Q: The target is a YgiT-type zinc finger domain-containing protein from the Terrabacteria group: MKTCPLCGGELEEKIVTHPQEYKGKIIILENVPAELCRQCGEVLLRPDILERVQEVVWSEVAPKRTASVPVYDLAQL

The starting nanobody is: QLQLVESGGGLVQAGGSMRLSCAASRNIELLEMGWHRQAPGKQRELVAKILLRSTLYADSVKGRFTISRDNTKNTVYLQMNSLKVEDTAVYYCAAINIGSMKTYWGQGTQVTVSS

The predicted pose of the binder on its target:
């Protein structure tokens, strides 16, 4: 995919870490191939990558490892 | 800017069928497309969504509604069969770019199911 389907701008391939919220939980997807639009800033995933994200998120596949993340409540700072 | 325009709503008798369309101003192939509805006094709820060839439906519409897409026309459809009075709502088309989690909404189309 060479041009952004949303704005027509040029796409740049990158490997990203993608956080995803689903049903109140945060899931981290590492090493995600993505296409970043230089014009509008949208981040697009190829169909094969979207299928793998769907499998993890919609089917709630168990992760092989977990990570700790800090949580801050701005109302109590 | 992606724009979504719903059409096809109106008045229909219970047991009847209706097809909604959502025309997008841009290519939608890589977007999660969906239909949501909001009945008077209720919160907006997911009805159906489609990403690539996979679909997901609310339990209340399974077996009666079918979401589909035609990427060459940048259009998403909701075929609604065996309509019930409870299906009366404003139906909204939604598009989500999974990569950025940005959501785009249409303005909605009224569906009224009379007994």
């Amino acid at each position: 995919m060479k041009t952004c389907p949303l704005c027509g701008g040029e796409l740049e391939e990158k490997i990203v870490t993608h956080p995803q919220e689903y049903k109140g939980k945060i899931i981290i997807l590492e090493n995600v191939p993505a296409e970043l639009c230089r014009q509008c800033g949208e981040v697009l995933l190829r169909p094969d990558i979207l299928e793998r994200v769907q499998e993890v998120v919609w089917s709630e596949v168990a992760p092989k490892r977990t990570a700790s993340v800090p949580v801050y409540d701005l109302a109590q700072l | 800017q992606l724009q979504l325009v719903e059409s096809g709503g109106g008045l229909v008798q219970a047991g009847g069928s209706m097809r909604l369309s959502c025309a997008a101003s841009r290519n939608i192939e890589l977007l999660e497309m969906g239909w949501h509805r909001q009945a008077p006094g209720k919160q907006r709820e997911l009805v159906a969504k489609i990403l690539l060839r996979s679909t997901l439906y609310a339990d209340s519409v399974k077996g009666r509604f079918t979401i589909s897409r035609d990427n060459t026309k940048n259009t998403v459809y909701l075929q609604m069969n065996s309509l019930k009075v409870e299906d009366t709502a404003v139906y909204y088309c939604a598009a989500i770019n999974i990569g950025s989690m940005k959501t785009y909404w249409g303005q909605g189309t009224q569906v009224t199911v009379s007994s």

A: Every structure and every effect on binding here is computed by a predictive model, not measured.

Q: With each chain numbered sequentially, what does changing the binder's Asn97 to Ala and Ser100 to Thr do?

A: Computed binding goes down. Both original CDR3 residues hydrogen-bond to target Glu42, and Asn97 also to the target's Val43 backbone. The variant cannot be placed reliably; losing those bonds is one possible cause.

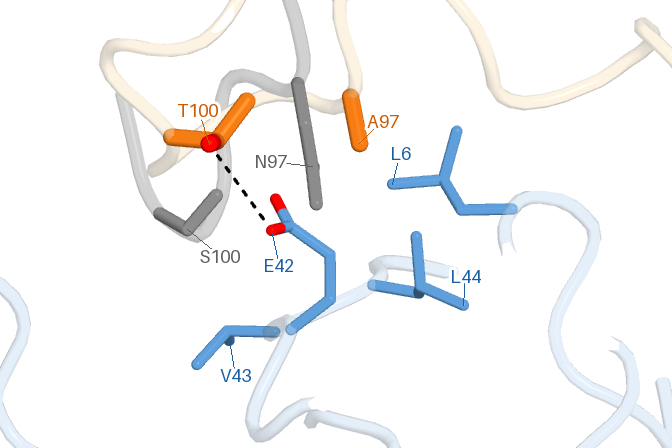
Asn97 to Ala and Ser100 to Thr near target Glu42 and Val43, with old side chains gray, new ones orange and target residues blue. Each close-up shows one of several predicted models, with close polar atoms joined by dashes; the text goes by what most predictions agree on, which may be fewer bonds.

Q: What about Ser54 to Arg, in CDR2?

A: It is predicted to improve binding. Serine touches only target Trp58, while the longer arginine also lies against Gln54, probably covering more of that helix. Arg54 joins the parent sequence, the best design so far.

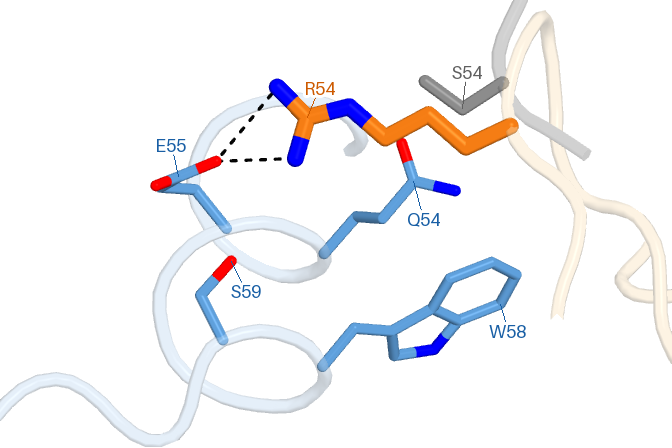
Ser54 to Arg, with target Gln54 and Trp58.

Q: And Tyr104 to Met, in CDR3?

A: Computed binding is about level, so the parent sequence stays. The tyrosine now only grazes target Glu42 and methionine finds no steady partner, so little seems at stake.

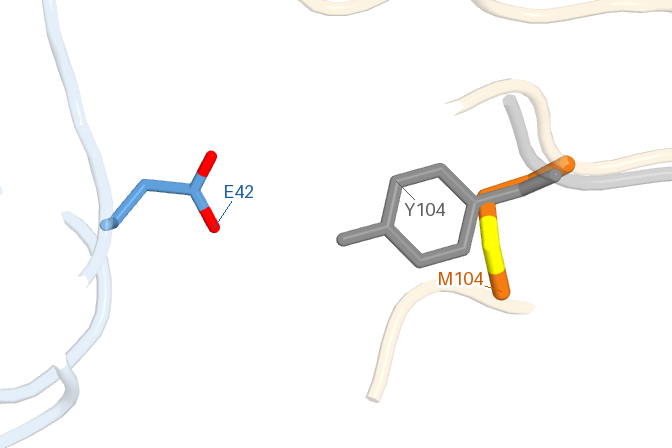
Tyr104 to Met, with target Glu42.

Q: How do Leu51 to Thr and Leu56 to Tyr fare together?

A: They bring a large predicted loss. Both CDR2 leucines rest on target Trp58, and Leu51 also on target Gln54. No dependable complex emerges. Disturbed hydrophobic packing is plausible, but neither substitution can be singled out.

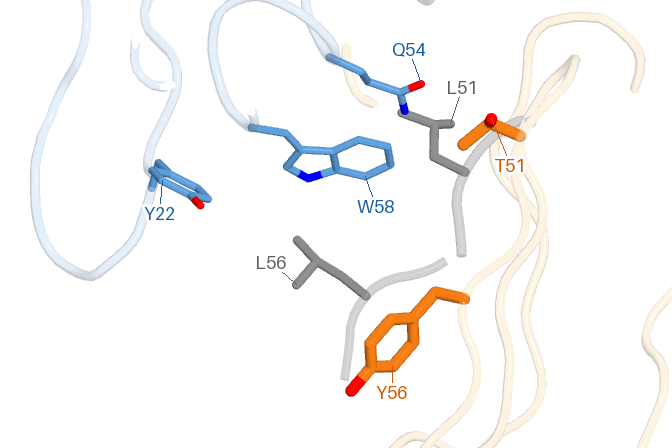
Leu51 to Thr and Leu56 to Tyr, with target Gln54 and Trp58.

Q: What does Gly99 to Ser do in CDR3?

A: It is predicted to be harmless, and is not kept. Glycine hardly meets the target, whereas serine hydrogen-bonds to target His18 and Val43 and touches Leu45. Binder Ile98 loses its own bond to His18, perhaps cancelling the benefit.

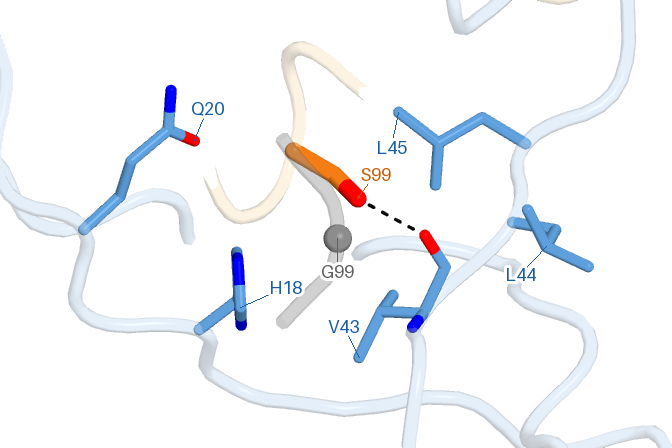
Gly99 to Ser, with target His18, Val43 and Leu45.

Q: And Leu52 to Val with Arg54 to Asn?

A: The modelled interaction gets weaker. Both shorter CDR2 residues form backbone hydrogen bonds to target Glu51, but give up target Leu50 and Gln54 respectively. The binder shifts, and its Glu32 and Lys49 leave target Trp58, suggesting that lost packing outweighs the new bonds.

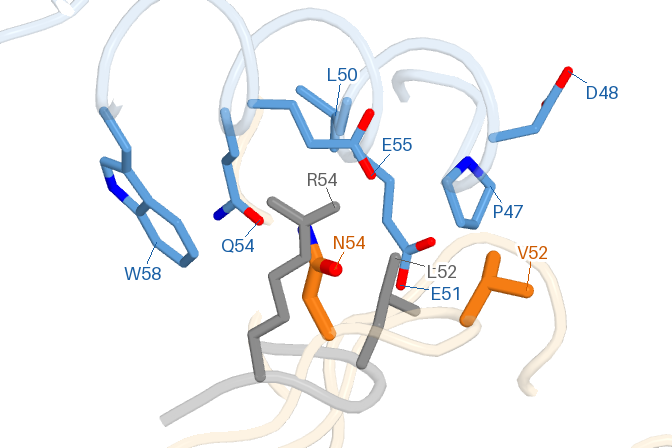
Leu52 to Val and Arg54 to Asn, with target Leu50, Glu51 and Trp58.

Q: What comes of Arg54 to Tyr with Ser100 to Pro?

A: Computed binding drops sharply. Arginine lies along target Gln54 and Trp58, and serine donates a hydrogen bond to target Glu42, which proline cannot do. With no trustworthy placement for the variant, the cause stays open.

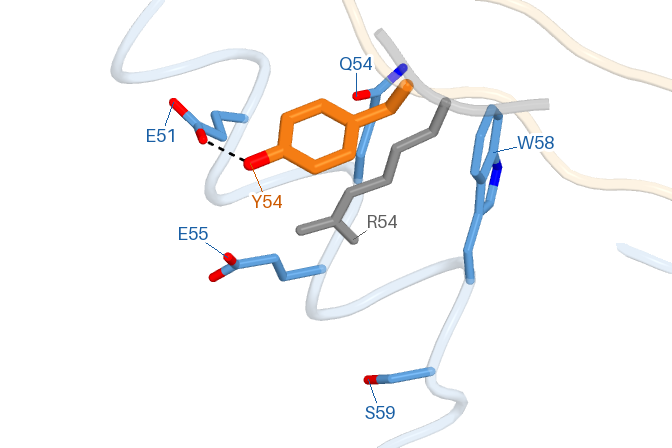
Arg54 to Tyr, with target Gln54 and Trp58.

Q: What about Leu52 to Tyr alone?

A: It is predicted to impair binding severely. Leucine fits against target Leu50 and Glu51, where a bulky ring may lack room, though no reliable complex is available to show it.

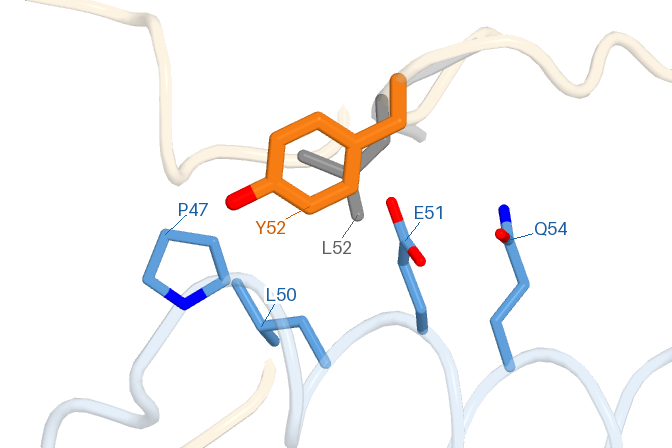
Leu52 to Tyr, with target Leu50 and Glu51.

Q: And next door, Leu51 to Tyr?

A: This too is a large predicted loss. Leucine sits against target Gln54 and Trp58, its backbone bonded to Gln54. The variant's position is uncertain, but tyrosine is probably too large for this spot.

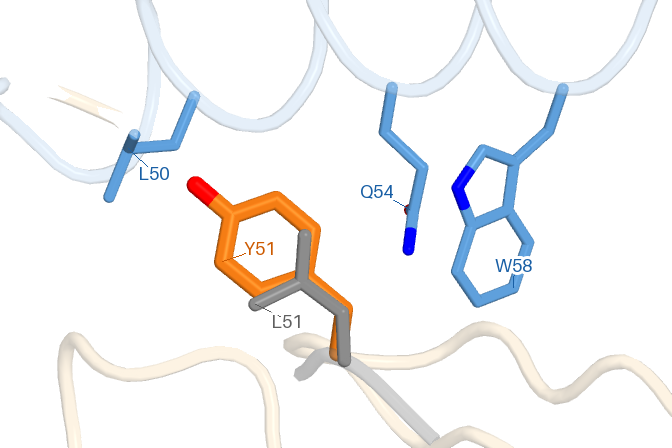
Leu51 to Tyr, with target Gln54 and Trp58.

Q: What happens with Ile98 to Phe, in CDR3?

A: Computed binding goes up. Isoleucine's side chain meets only target Leu50, whereas the ring also reaches Gln20, Tyr22, Val53 and Val57, apparently filling a largely hydrophobic pocket. Binder Glu32 gains a hydrogen bond to target Tyr22, and binder Arg26 a salt bridge to target Glu42. Phe98 enters the parent sequence.

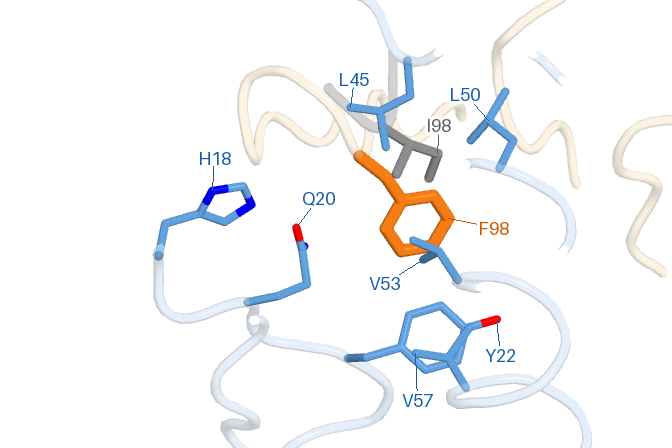
Ile98 to Phe, with target Tyr22, Leu50, Val53 and Val57.

Q: How does the trial of Leu30 to Trp with Leu56 to Ile go?

A: The pair is predicted to be harmful. In CDR1, tryptophan leaves target Leu50 and spreads toward Pro5, Leu11 and Glu35, while isoleucine stays on target Trp58. The bonds just gained by binder Arg26 and Glu32 vanish, so broader contact may come at the expense of fit.

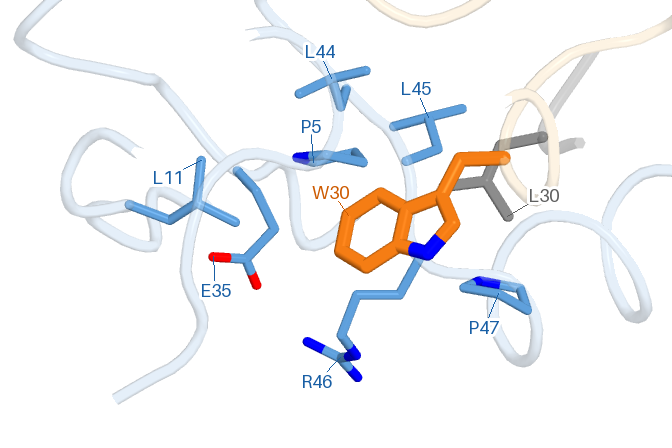
Leu30 to Trp, with target Pro5, Leu11, Glu35 and Pro47.

Q: And Asn27 to Leu, in CDR1?

A: The modelled interaction is much the same, and the parent sequence stands. A faint touch on target Leu6 gives way to packing against Pro5, which seems to matter little.

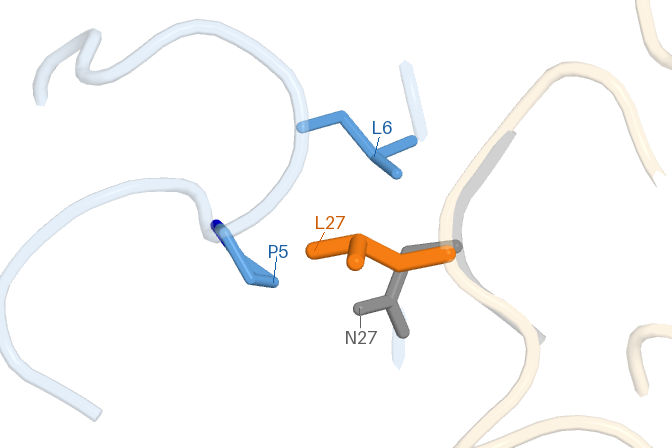
Asn27 to Leu, with target Pro5 and Leu6.

Q: What about Met101 to Leu, in CDR3?

A: No real change is predicted, so methionine stays. Leucine keeps target His18 and trades Gln20 for Pro19, apparently an even exchange between similar hydrophobic side chains.

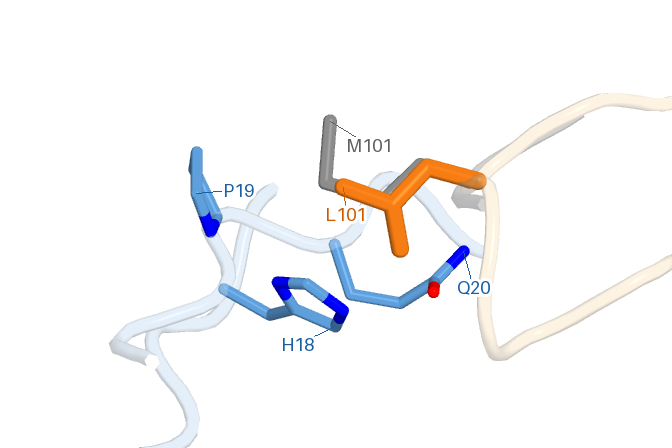
Met101 to Leu, with target His18, Pro19 and Gln20.

Q: What does Phe98 to Ser do?

A: The modelled interaction gets far weaker. Small, polar serine makes a backbone hydrogen bond to target His18 but loses all the ring's packing, and binder Glu32 lets go of target Tyr22. Filling this pocket appears central.

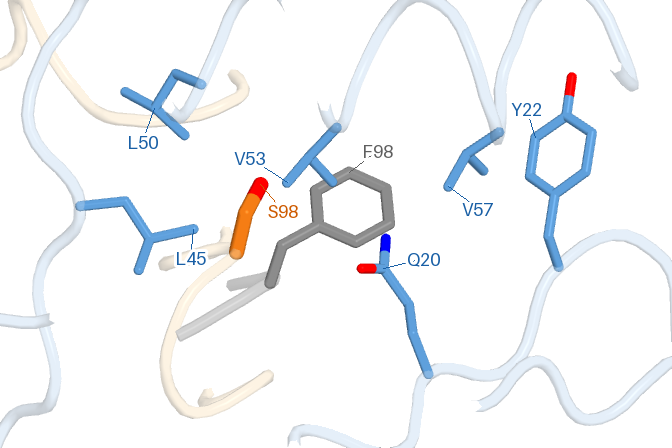
Phe98 to Ser, with target Tyr22, Leu50, Val53 and Val57.

Q: And Arg26 to Ser, in CDR1?

A: It is predicted to be harmless, though not carried forward. The salt bridge to target Glu42 goes and packing against Leu6 fades, so both look dispensable.

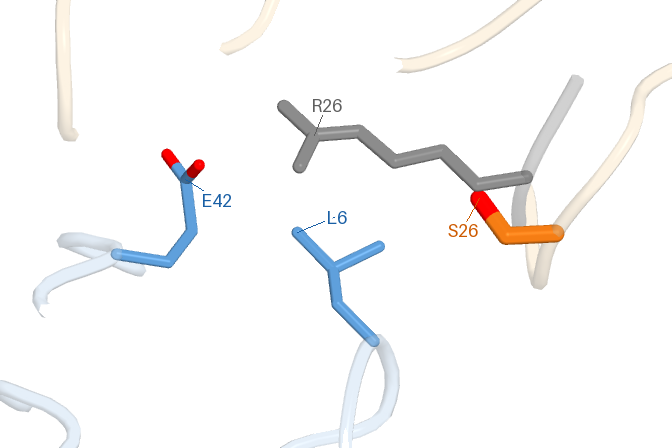
Arg26 to Ser, with target Leu6 and Glu42.

Q: How about Arg53 to His, in CDR2?

A: Computed binding holds about steady, and arginine stays. Its salt bridge with target Glu51 dwindles to a glancing contact. Charge pairs compete with water, which may explain why this one adds little.

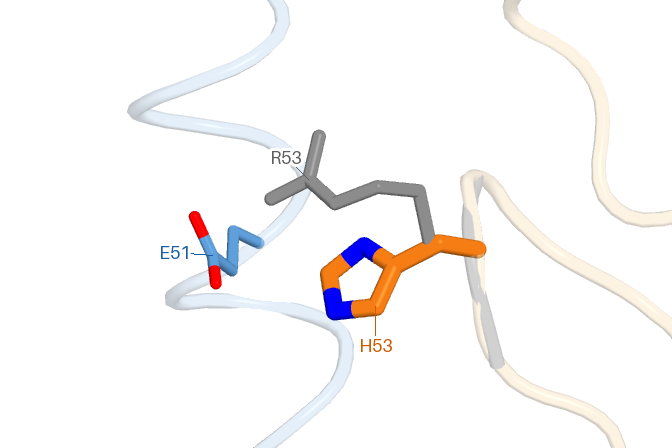
Arg53 to His, with target Glu51.

Q: What follows from Arg26 to Tyr with Arg54 to Pro?

A: A large predicted loss. Tyrosine lies along target Pro5 through Gly8, while proline abandons target Gln54, Glu55 and Trp58, and the binder shifts. Since serine is tolerated at binder position 26, proline is the likelier cause, but this trial does not isolate it.

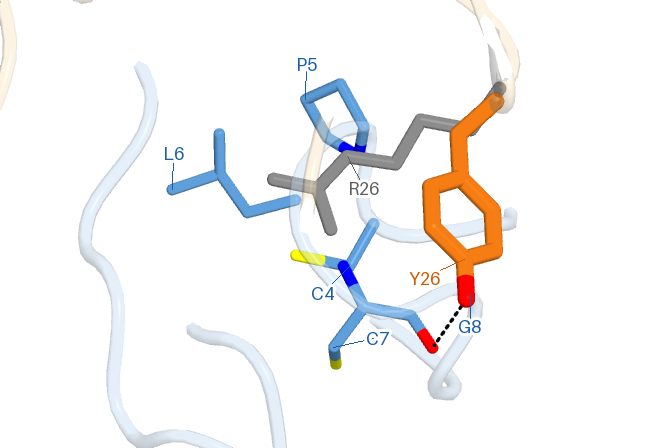
Arg26 to Tyr near target Pro5, Leu6 and Cys7, with the old binder laid onto the new pose.

Q: And Leu56 to Ala with Met101 to Gly?

A: This is a large predicted gain, and both enter the parent sequence. Alanine still meets target Trp58, while glycine mostly withdraws from target His18 and Gln20. Binder Gly99 gains a backbone hydrogen bond to His18, and binder Ser100 settles against target Val43. Less bulk may let the loops seat better, though neither substitution can be credited alone.

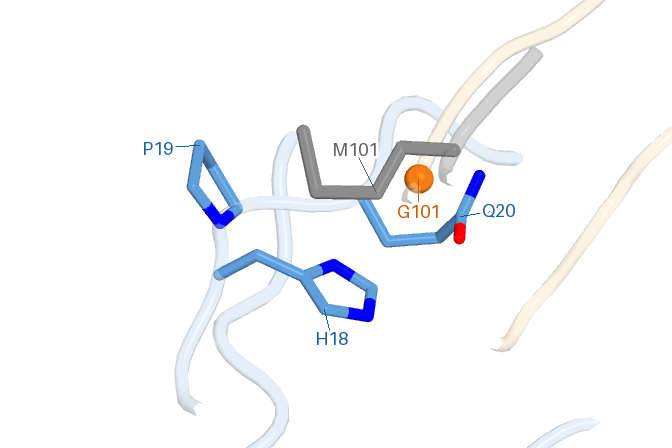
Met101 to Gly, with target His18, Pro19 and Gln20.

Q: What about Gly99 to Met?

A: It is predicted to impair binding. Methionine keeps the backbone bond to target His18 and adds packing there and on Val43 and Leu45. However, the binder moves, and its Arg26 and Glu32 lose their bonds to target Glu42 and Tyr22. There seems to be room for serine here, but not for a long side chain.

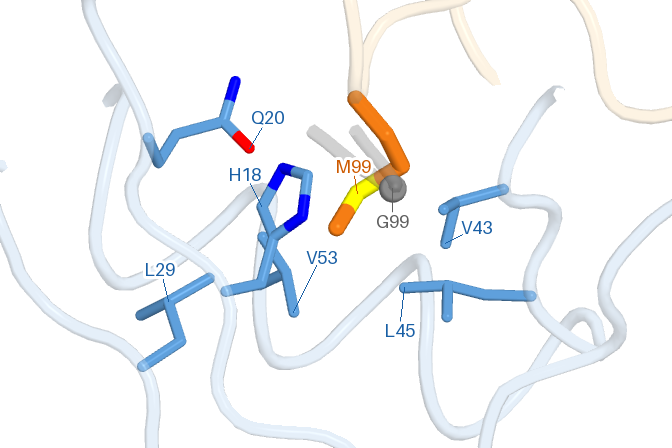
Gly99 to Met, with target His18, Val43 and Leu45.

Q: Which design comes out best overall?

A: The one carrying Ser54 to Arg, Leu56 to Ala, Ile98 to Phe and Met101 to Gly, with a confidently modelled interface and far better predicted binding than the start: QLQLVESGGGLVQAGGSMRLSCAASRNIELLEMGWHRQAPGKQRELVAKILLRRTAYADSVKGRFTISRDNTKNTVYLQMNSLKVEDTAVYYCAAINFGSGKTYWGQGTQVTVSS

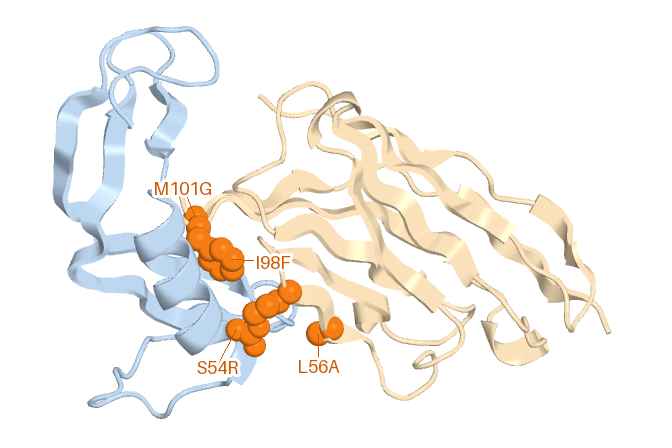
The final complex, target pale blue and binder pale orange, with side chains that differ from the start as orange spheres.

Q: What does this target want from a binder?

A: The predictions favor phenylalanine at binder position 98, filling the pocket lined by target Tyr22, Leu50, Val53 and Val57. Along the target helix bearing Gln54 and Trp58, they favor binder leucines at 51 and 52 and arginine at 54. They also favor small residues at binder positions 56 and 101, taken together, and a slim CDR3 whose backbone bonds to target His18 while its Asn97 reaches target Glu42 and Val43.

They disfavor tyrosine at binder position 51 or 52, serine at 98 and bulk at 99. The salt bridges from binder Arg26 and Arg53 each appear optional, and extra contacts seem to offer little when they displace existing ones.